# Reading the interface of a helical minibinder

The starting design is an 81-residue minibinder whose three helices all lie against the target, a peptidoglycan binding-like domain-containing protein from Alphaproteobacteria.

Target sequence: MTRLTKPVGQAVQNQPGDARYVQFLLNEWRALRGMEALAVDGIVGPLTNAAIRAFQQAETGLVDGQVDRDGPSIKKLEALHIATIVAHVNPIDPYSIHSGLPPVLGTLTPERMADHYLDELRKAQG

Starting design: SKLEEKKPEILVNFVKDFVIYAKQQPPENREIVLKEFKKTALKIVKALASVSEKEGKSDYYELEKNIYYDFALDLYEKFLQ

Structure prediction before any mutation:
Amino acid sequence: MTRLTKPVGQAVQNQPGDARYVQFLLNEWRALRGMEALAVDGIVGPLTNAAIRAFQQAETGLVDGQVDRDGPSIKKLEALHIATIVAHVNPIDPYSIHSGLPPVLGTLTPERMADHYLDELRKAQG
Amino acid sequence: SKLEEKKPEILVNFVKDFVIYAKQQPPENREIVLKEFKKTALKIVKALASVSEKEGKSDYYELEKNIYYDFALDLYEKFLQ
């Protein structure tokens, strides 16, 4: 389930795409704690390294400054991302198909479903 | 932003609606319905990634598209149970 191709963090050869992904995920955790967002620029500098270590200290208990490809840090970051999205949509019972925002129309064809939700996105743009 | 908050809401509601549709289809069509889900979900997540508040052509497009697509697949599996 992880989307890293190589480790991100201290003393590694950071790939910009992987670094941006980790910065993006870290920002969800930082928002929950009232911290300022990192720049999502793929550059692993002192702020990104400090954020990795702070996350590890708080959430995994293994503080090595590296987000490994299938390690505990990336798994916890991805789990937090999923939980945040689901809880945002349905804070009472996040995984129930019968709760949360009402489904619009379960009888639409796939094509009409796509049209409907693309129209909802257009409306959200203003 | 309100747009960025609405994007995951749209995706979750789409998946819930599709699961309701999928449960109404004949069991022998299960693989066809899964292929339709993947095709339709990809169309939705491409649109979600295209309306980023960043330039819309940035490295964020591939990042958001991949995150949302994997999320849609995970939700579909969980809700279909």

Binder helices 1 and 2 cover the target helix running from P110 to Q125, and helix 1 also reaches the target loop around I97. Helix 3 crosses target R3, R20, Y21, F24, I82 and I85.

All structures and binding effects here are computed, and none is an experimental finding. Each mutant is made from, and compared with, the parent, meaning the best design so far. Substitutions are always in the binder.

## Mutant 1

What do F18Y, I44M and Y60D do to affinity for the target?

Result: They lower predicted affinity. In the parent, F18 rests on target P110 and M113, I44 on target A114 and L118, and Y60 on target V40. The mutant has no reliable pose, so the loss cannot be traced to any one of these contacts. The parent stays.

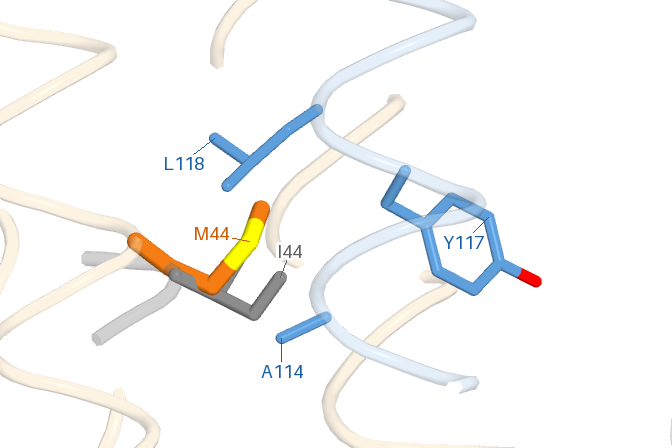
I44M beside target A114, Y117 and L118, with the old side chain gray, the new one orange and target residues blue. Throughout, dashed lines are the polar contacts of just the one model drawn; the description keeps to bonds found in a majority of the models.

## Mutant 2

Is binding gained or reduced with F14P and V19I?

Result: Greatly reduced, the prediction says. F14 lies against target M113 and Y117, and V19 against target I97. No dependable pose emerges, but proline removes an aromatic ring and tends to break helices, making it a likelier culprit than the mild V19I. Neither is kept.

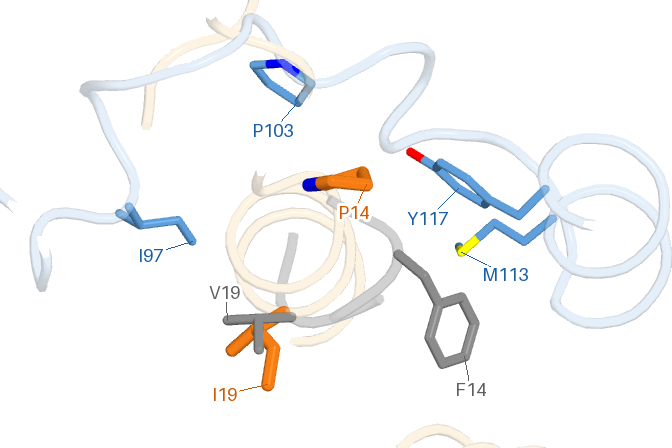
F14P and V19I, overlaid on the parent's pose, with target I97, M113 and Y117.

## Mutant 3

Which direction does binding move with E9S and I67V?

Result: Downward, as modelled. E9 touches target L101, while I67 nestles among target Y21, F24 and H81. Both replacements are smaller and may cover less surface, though the mutant's placement is uncertain. The parent stands.

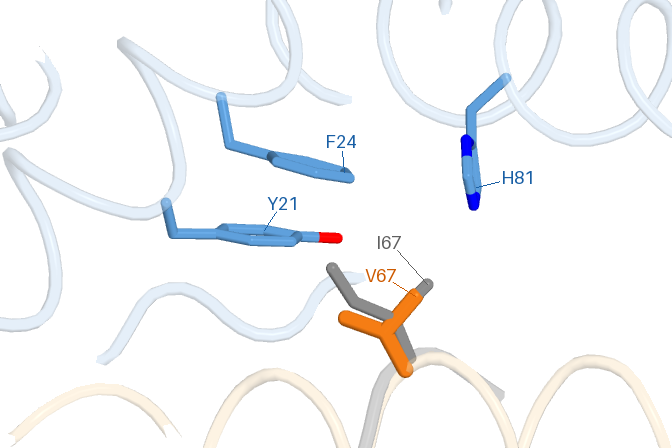
I67V, overlaid on the parent's pose, with target Y21, F24 and H81.

## Mutant 4

Would D17F, A41V and N66T compromise the binder's hold?

Result: Yes, the predicted hold weakens. D17 hydrogen-bonds to target Y117 and the backbone of target V104, which phenylalanine's side chain cannot do. N66 leans on target R3, and A41 has no consistent partner. The lost bonds are a plausible cause, though no trustworthy pose confirms it. All three are dropped.

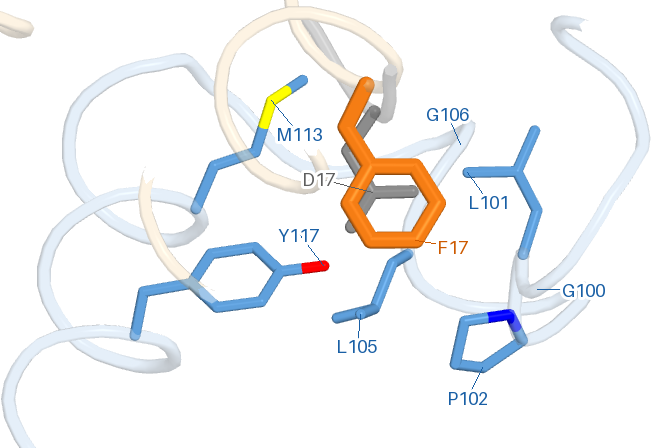
D17F with target L101, L105, M113 and Y117.

## Mutant 5

How do P8M, E9Y and F18Y affect affinity?

Result: Predicted affinity falls. The original residues meet nonpolar partners: P8 touches target I85, E9 target L101, and F18 target P110 and M113. The larger replacements may fit poorly, but the pose is too uncertain to say. The parent is retained.

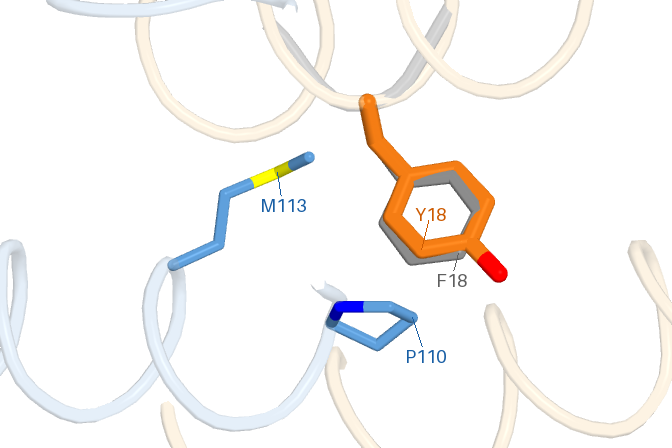
F18Y, overlaid on the parent's pose, with target P110 and M113.

## Mutant 6

Do P8R, A47G and D70N bring a gain or a loss?

Result: A predicted gain. R8 keeps proline's contact with target I85 and adds a salt bridge to target E28, suiting a spot where nonpolar surface borders an acid. N70 stays against target R3 without aspartate's salt bridge, and G47, like alanine, only grazes target L118 and L121.

Elsewhere, binder K6 and K43 pair with target E120 and D115, while backbone hydrogen bonds to target S99 and V104 disappear. The new charge pairs may explain the gain, but no substitution is tested alone. This mutant becomes the parent.

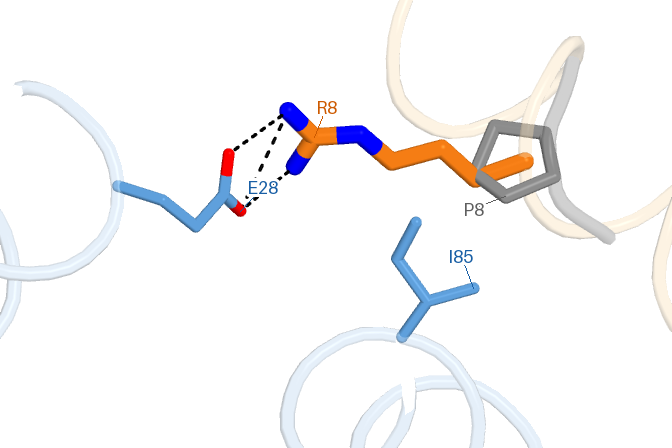
P8R with target E28 and I85.

## Mutant 7

Which way does binding go with F14I, K16F, L42E and F71Y?

Result: Sharply downward in the prediction, with no credible pose. F14I takes the ring away from target M113 and Y117, K16F replaces a hydrogen-bond donor to the backbone of target S96, and F71Y adds a hydroxyl near nonpolar target I82 and I85. Any could contribute, while L42 has no regular target contact. None is kept.

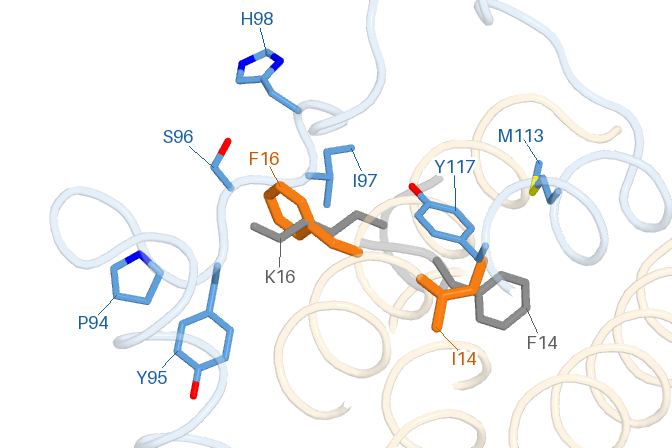
K16F and F14I, overlaid on the parent's pose, with target S96, I97, M113 and Y117.

## Mutant 8

Are F18L, D59Y and I67Y likely to compromise the hold?

Result: Yes, severely, according to the model. F18L shrinks the side chain at target P110 and M113, D59Y removes the charge paired with target R20, and I67Y may crowd target Y21 and F24. With the pose unresolved, these remain possibilities. The parent stays.

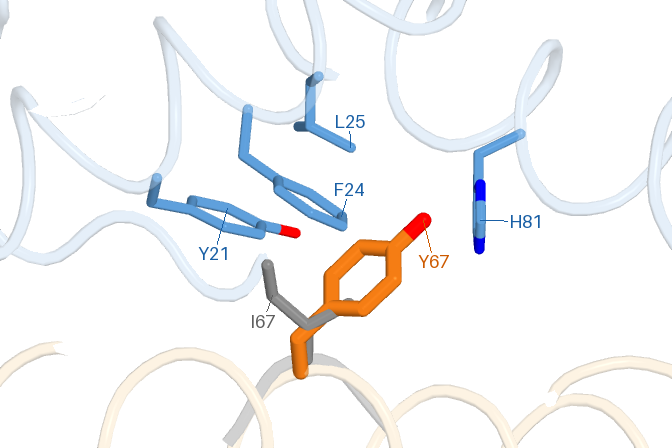
I67Y with target Y21, F24, L25 and H81.

## Mutant 9

What happens to affinity with F18Y and L48F?

Result: Computed affinity drops. Y18 still touches target P110 and M113, and F48 still touches target L121, so the local contacts do not explain it. Others shift, including loss of the salt bridge from binder K6 to target E120. F18Y has now featured in three weaker mutants, though never alone. Both substitutions are discarded.

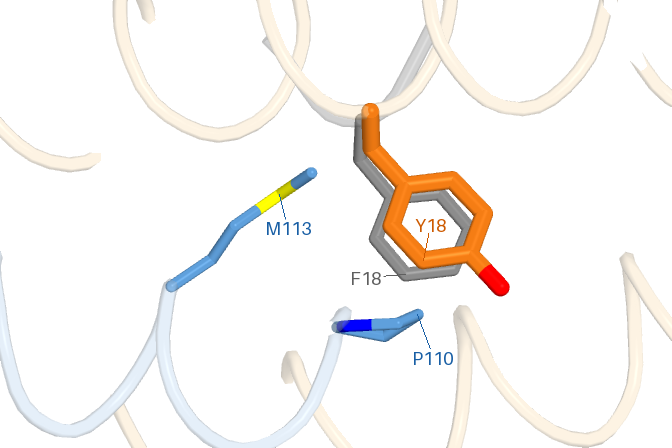
F18Y with target P110 and M113.

## Mutant 10

Is binding gained or reduced with R8H, Y60E, N70E and F71H?

Result: Heavily reduced, as predicted, and the binder has no clear placement. H8 is shorter than arginine and mostly uncharged, a poor partner for target E28, and H71 is more polar than the ring it replaces at target I82 and I85. These may matter, but cannot be separated from the acids introduced near target V40 and R3. The parent stands.

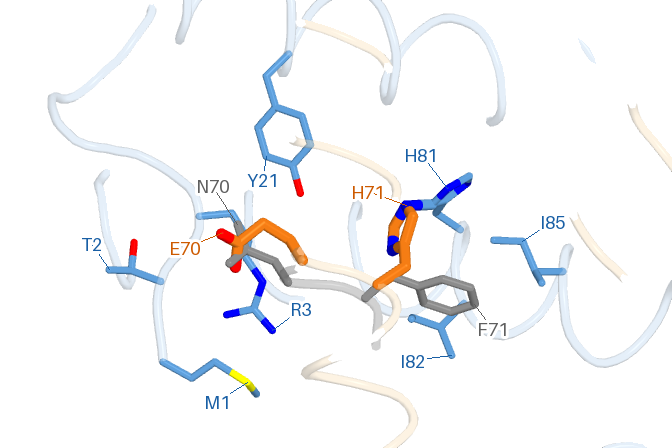
F71H and N70E with target R3, Y21, I82 and I85.

## Mutant 11

Where do K7D, I20F, E36R and N66T move binding?

Result: Far downward in the model, with no settled pose. All four original residues only brush the target: K7 at L121, I20 at I97 and S99, E36 at P110, and N66 at M1. Such light contacts do not account for so large a loss. Nothing carries forward.

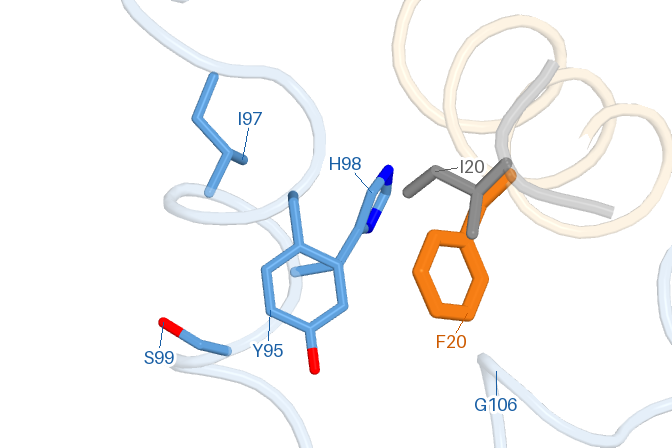
I20F with target I97, H98 and S99.

## Mutant 12

Would F14L, K16R and K78P loosen the hold?

Result: Yes, a looser hold is expected. Leucine offers target M113 and Y117 less surface than F14 does, arginine may not reproduce K16's bond to the backbone of target S96, and proline may distort helix 3 where K78 meets target Y95. No firm pose distinguishes these explanations. The parent is retained.

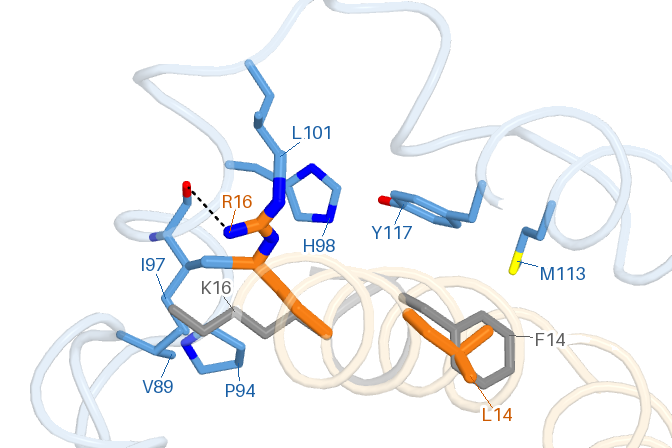
K16R and F14L with target I97, M113 and Y117.

## Mutant 13

What do V51A and Y60D do to affinity?

Result: They raise predicted affinity greatly. A51 keeps valine's contact with target L121 but lets go of Q125. D60 gives up tyrosine's contact with target V40 and finds no lasting partner. Binder N13 and K16 pick up target L101, and I20 target H98, while salt bridges to target D115 and R20 vanish.

Trimming bulk may let the binder seat better, though the contacts give no clear explanation. Y60D also appears in the weaker mutant 1, so its companions matter. This mutant becomes the parent.

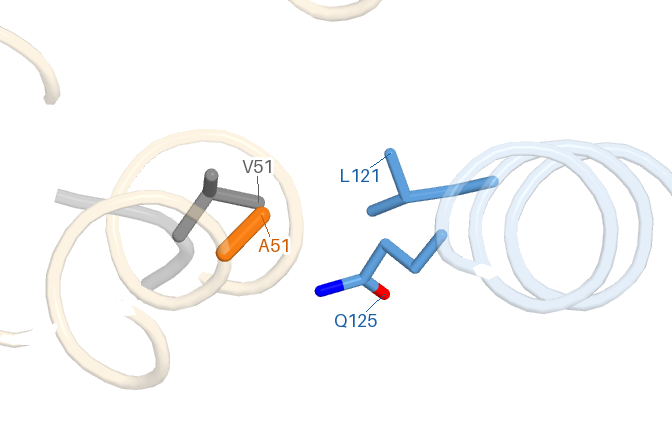
V51A with target L121 and Q125.

## Mutant 14

Is binding gained or lost with I10R, N13I, K54L and I67Y?

Result: Much is predicted to be lost, and no convincing pose remains. I10R puts a charge against target Y117 and L121, albeit near E120. N13I changes another partner of target Y117, and I67Y again adds bulk at target Y21 and F24. K54 only skims target Q125, so the other three seem likelier causes. All are dropped.

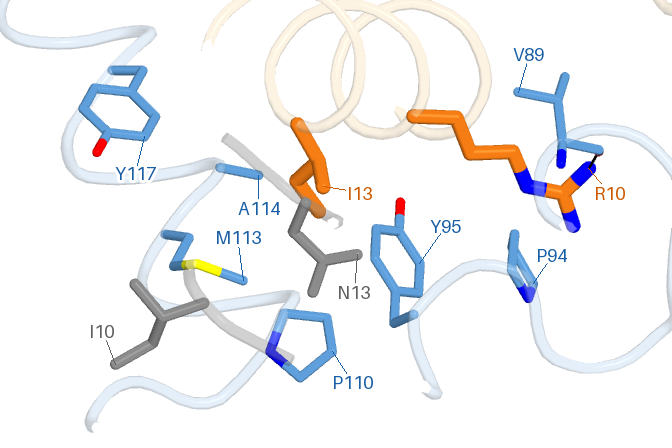
N13I and I10R with target V89, M113, A114 and Y117.

## Mutant 15

Which direction does binding take with I44V, F71M, L73F and K78L?

Result: Upward, by prediction. Flexible, nonpolar M71 keeps target I82 and I85 and also reaches H81. V44 holds target A114 but loses Y117. F73 stays on target M1, and L78 stays on target Y95, where leucine may suit the ring better than lysine. Binder K43 regains its salt bridge to target D115. The credit belongs to the group, and all four carry forward.

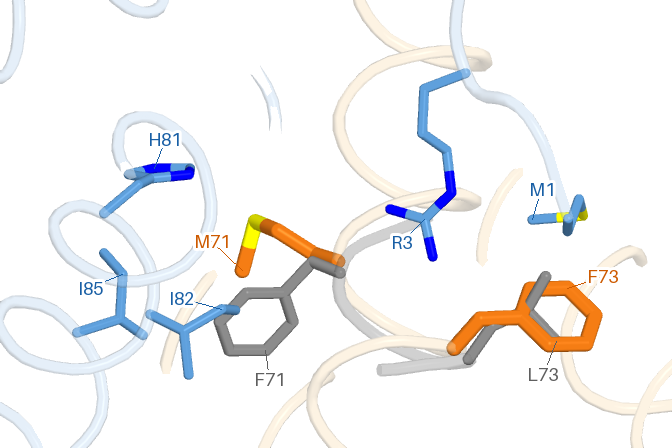
F71M and L73F with target M1, H81, I82 and I85.

## Mutant 16

Would I10V, N13A, N70L and L78K compromise the hold?

Result: Yes, the modelled hold weakens greatly. I10V and N13A both shrink side chains against target Y117. Leucine cannot make the side-chain hydrogen bond that N70 now forms with target Y21, and L78K returns a charge beside target Y95. The pose is undetermined, and the blame may be shared. The parent stays.

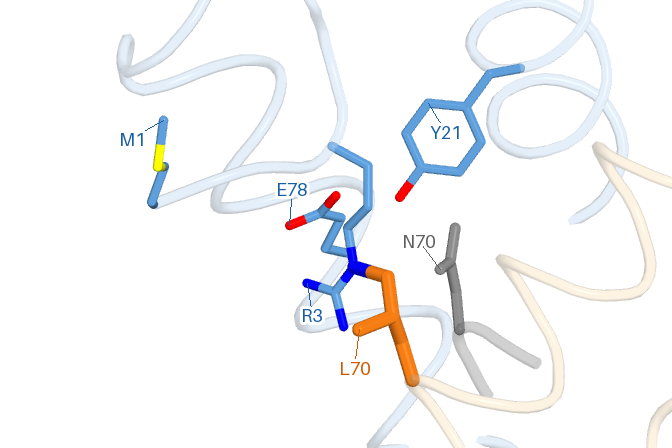
N70L with target M1, R3, Y21 and E78.

## What the predictions favor

The best design is mutant 15, predicted to bind far better than the start and to form a well-defined interface. It carries P8R, I44V, A47G, V51A, Y60D, D70N, F71M, L73F and K78L.

Final design: SKLEEKKREILVNFVKDFVIYAKQQPPENREIVLKEFKKTALKVVKGLASASEKEGKSDDYELEKNIYYNMAFDLYELFLQ

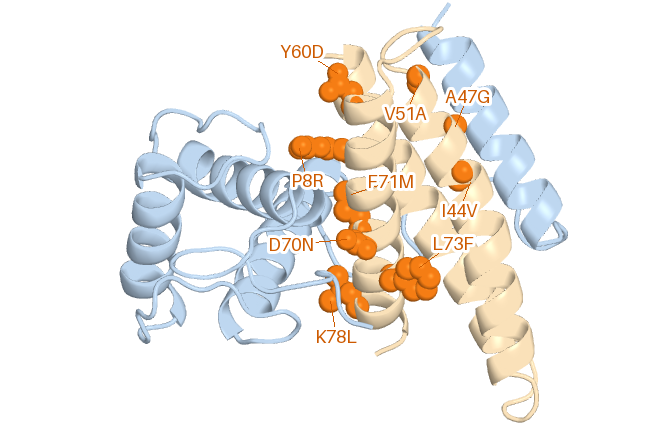
The final complex, with the target pale blue, the binder pale orange and side chains that differ from the start as orange spheres.

Because substitutions come in groups, preferences at single positions are inferences. The predictions favor nonpolar coverage of the target helix from P110 to L121, using binder I10, F14, F18 and L48, with compact residues at 44 and 51. Binder helix 3 does best with isoleucine at 67 against target Y21 and F24, methionine at 71 against target H81, I82 and I85, and leucine at 78 against target Y95.

Around these patches, the modelled interface favors matched polar partners. Binder R8 pairs with target E28, K43 with target E111 and D115, and, in the final model, D60 with target R20. Binder K16, D17 and N70 hydrogen-bond to the target's S96 backbone, Y117 and Y21, respectively.

The predictions argue against prolines in place of helical contact residues, polar rings at binder position 71, and nonpolar replacements for those hydrogen-bonding side chains. They also favor leaving binder I10, N13, F14, F18 and I67 alone, since every mutant that alters one of them is predicted to bind less well.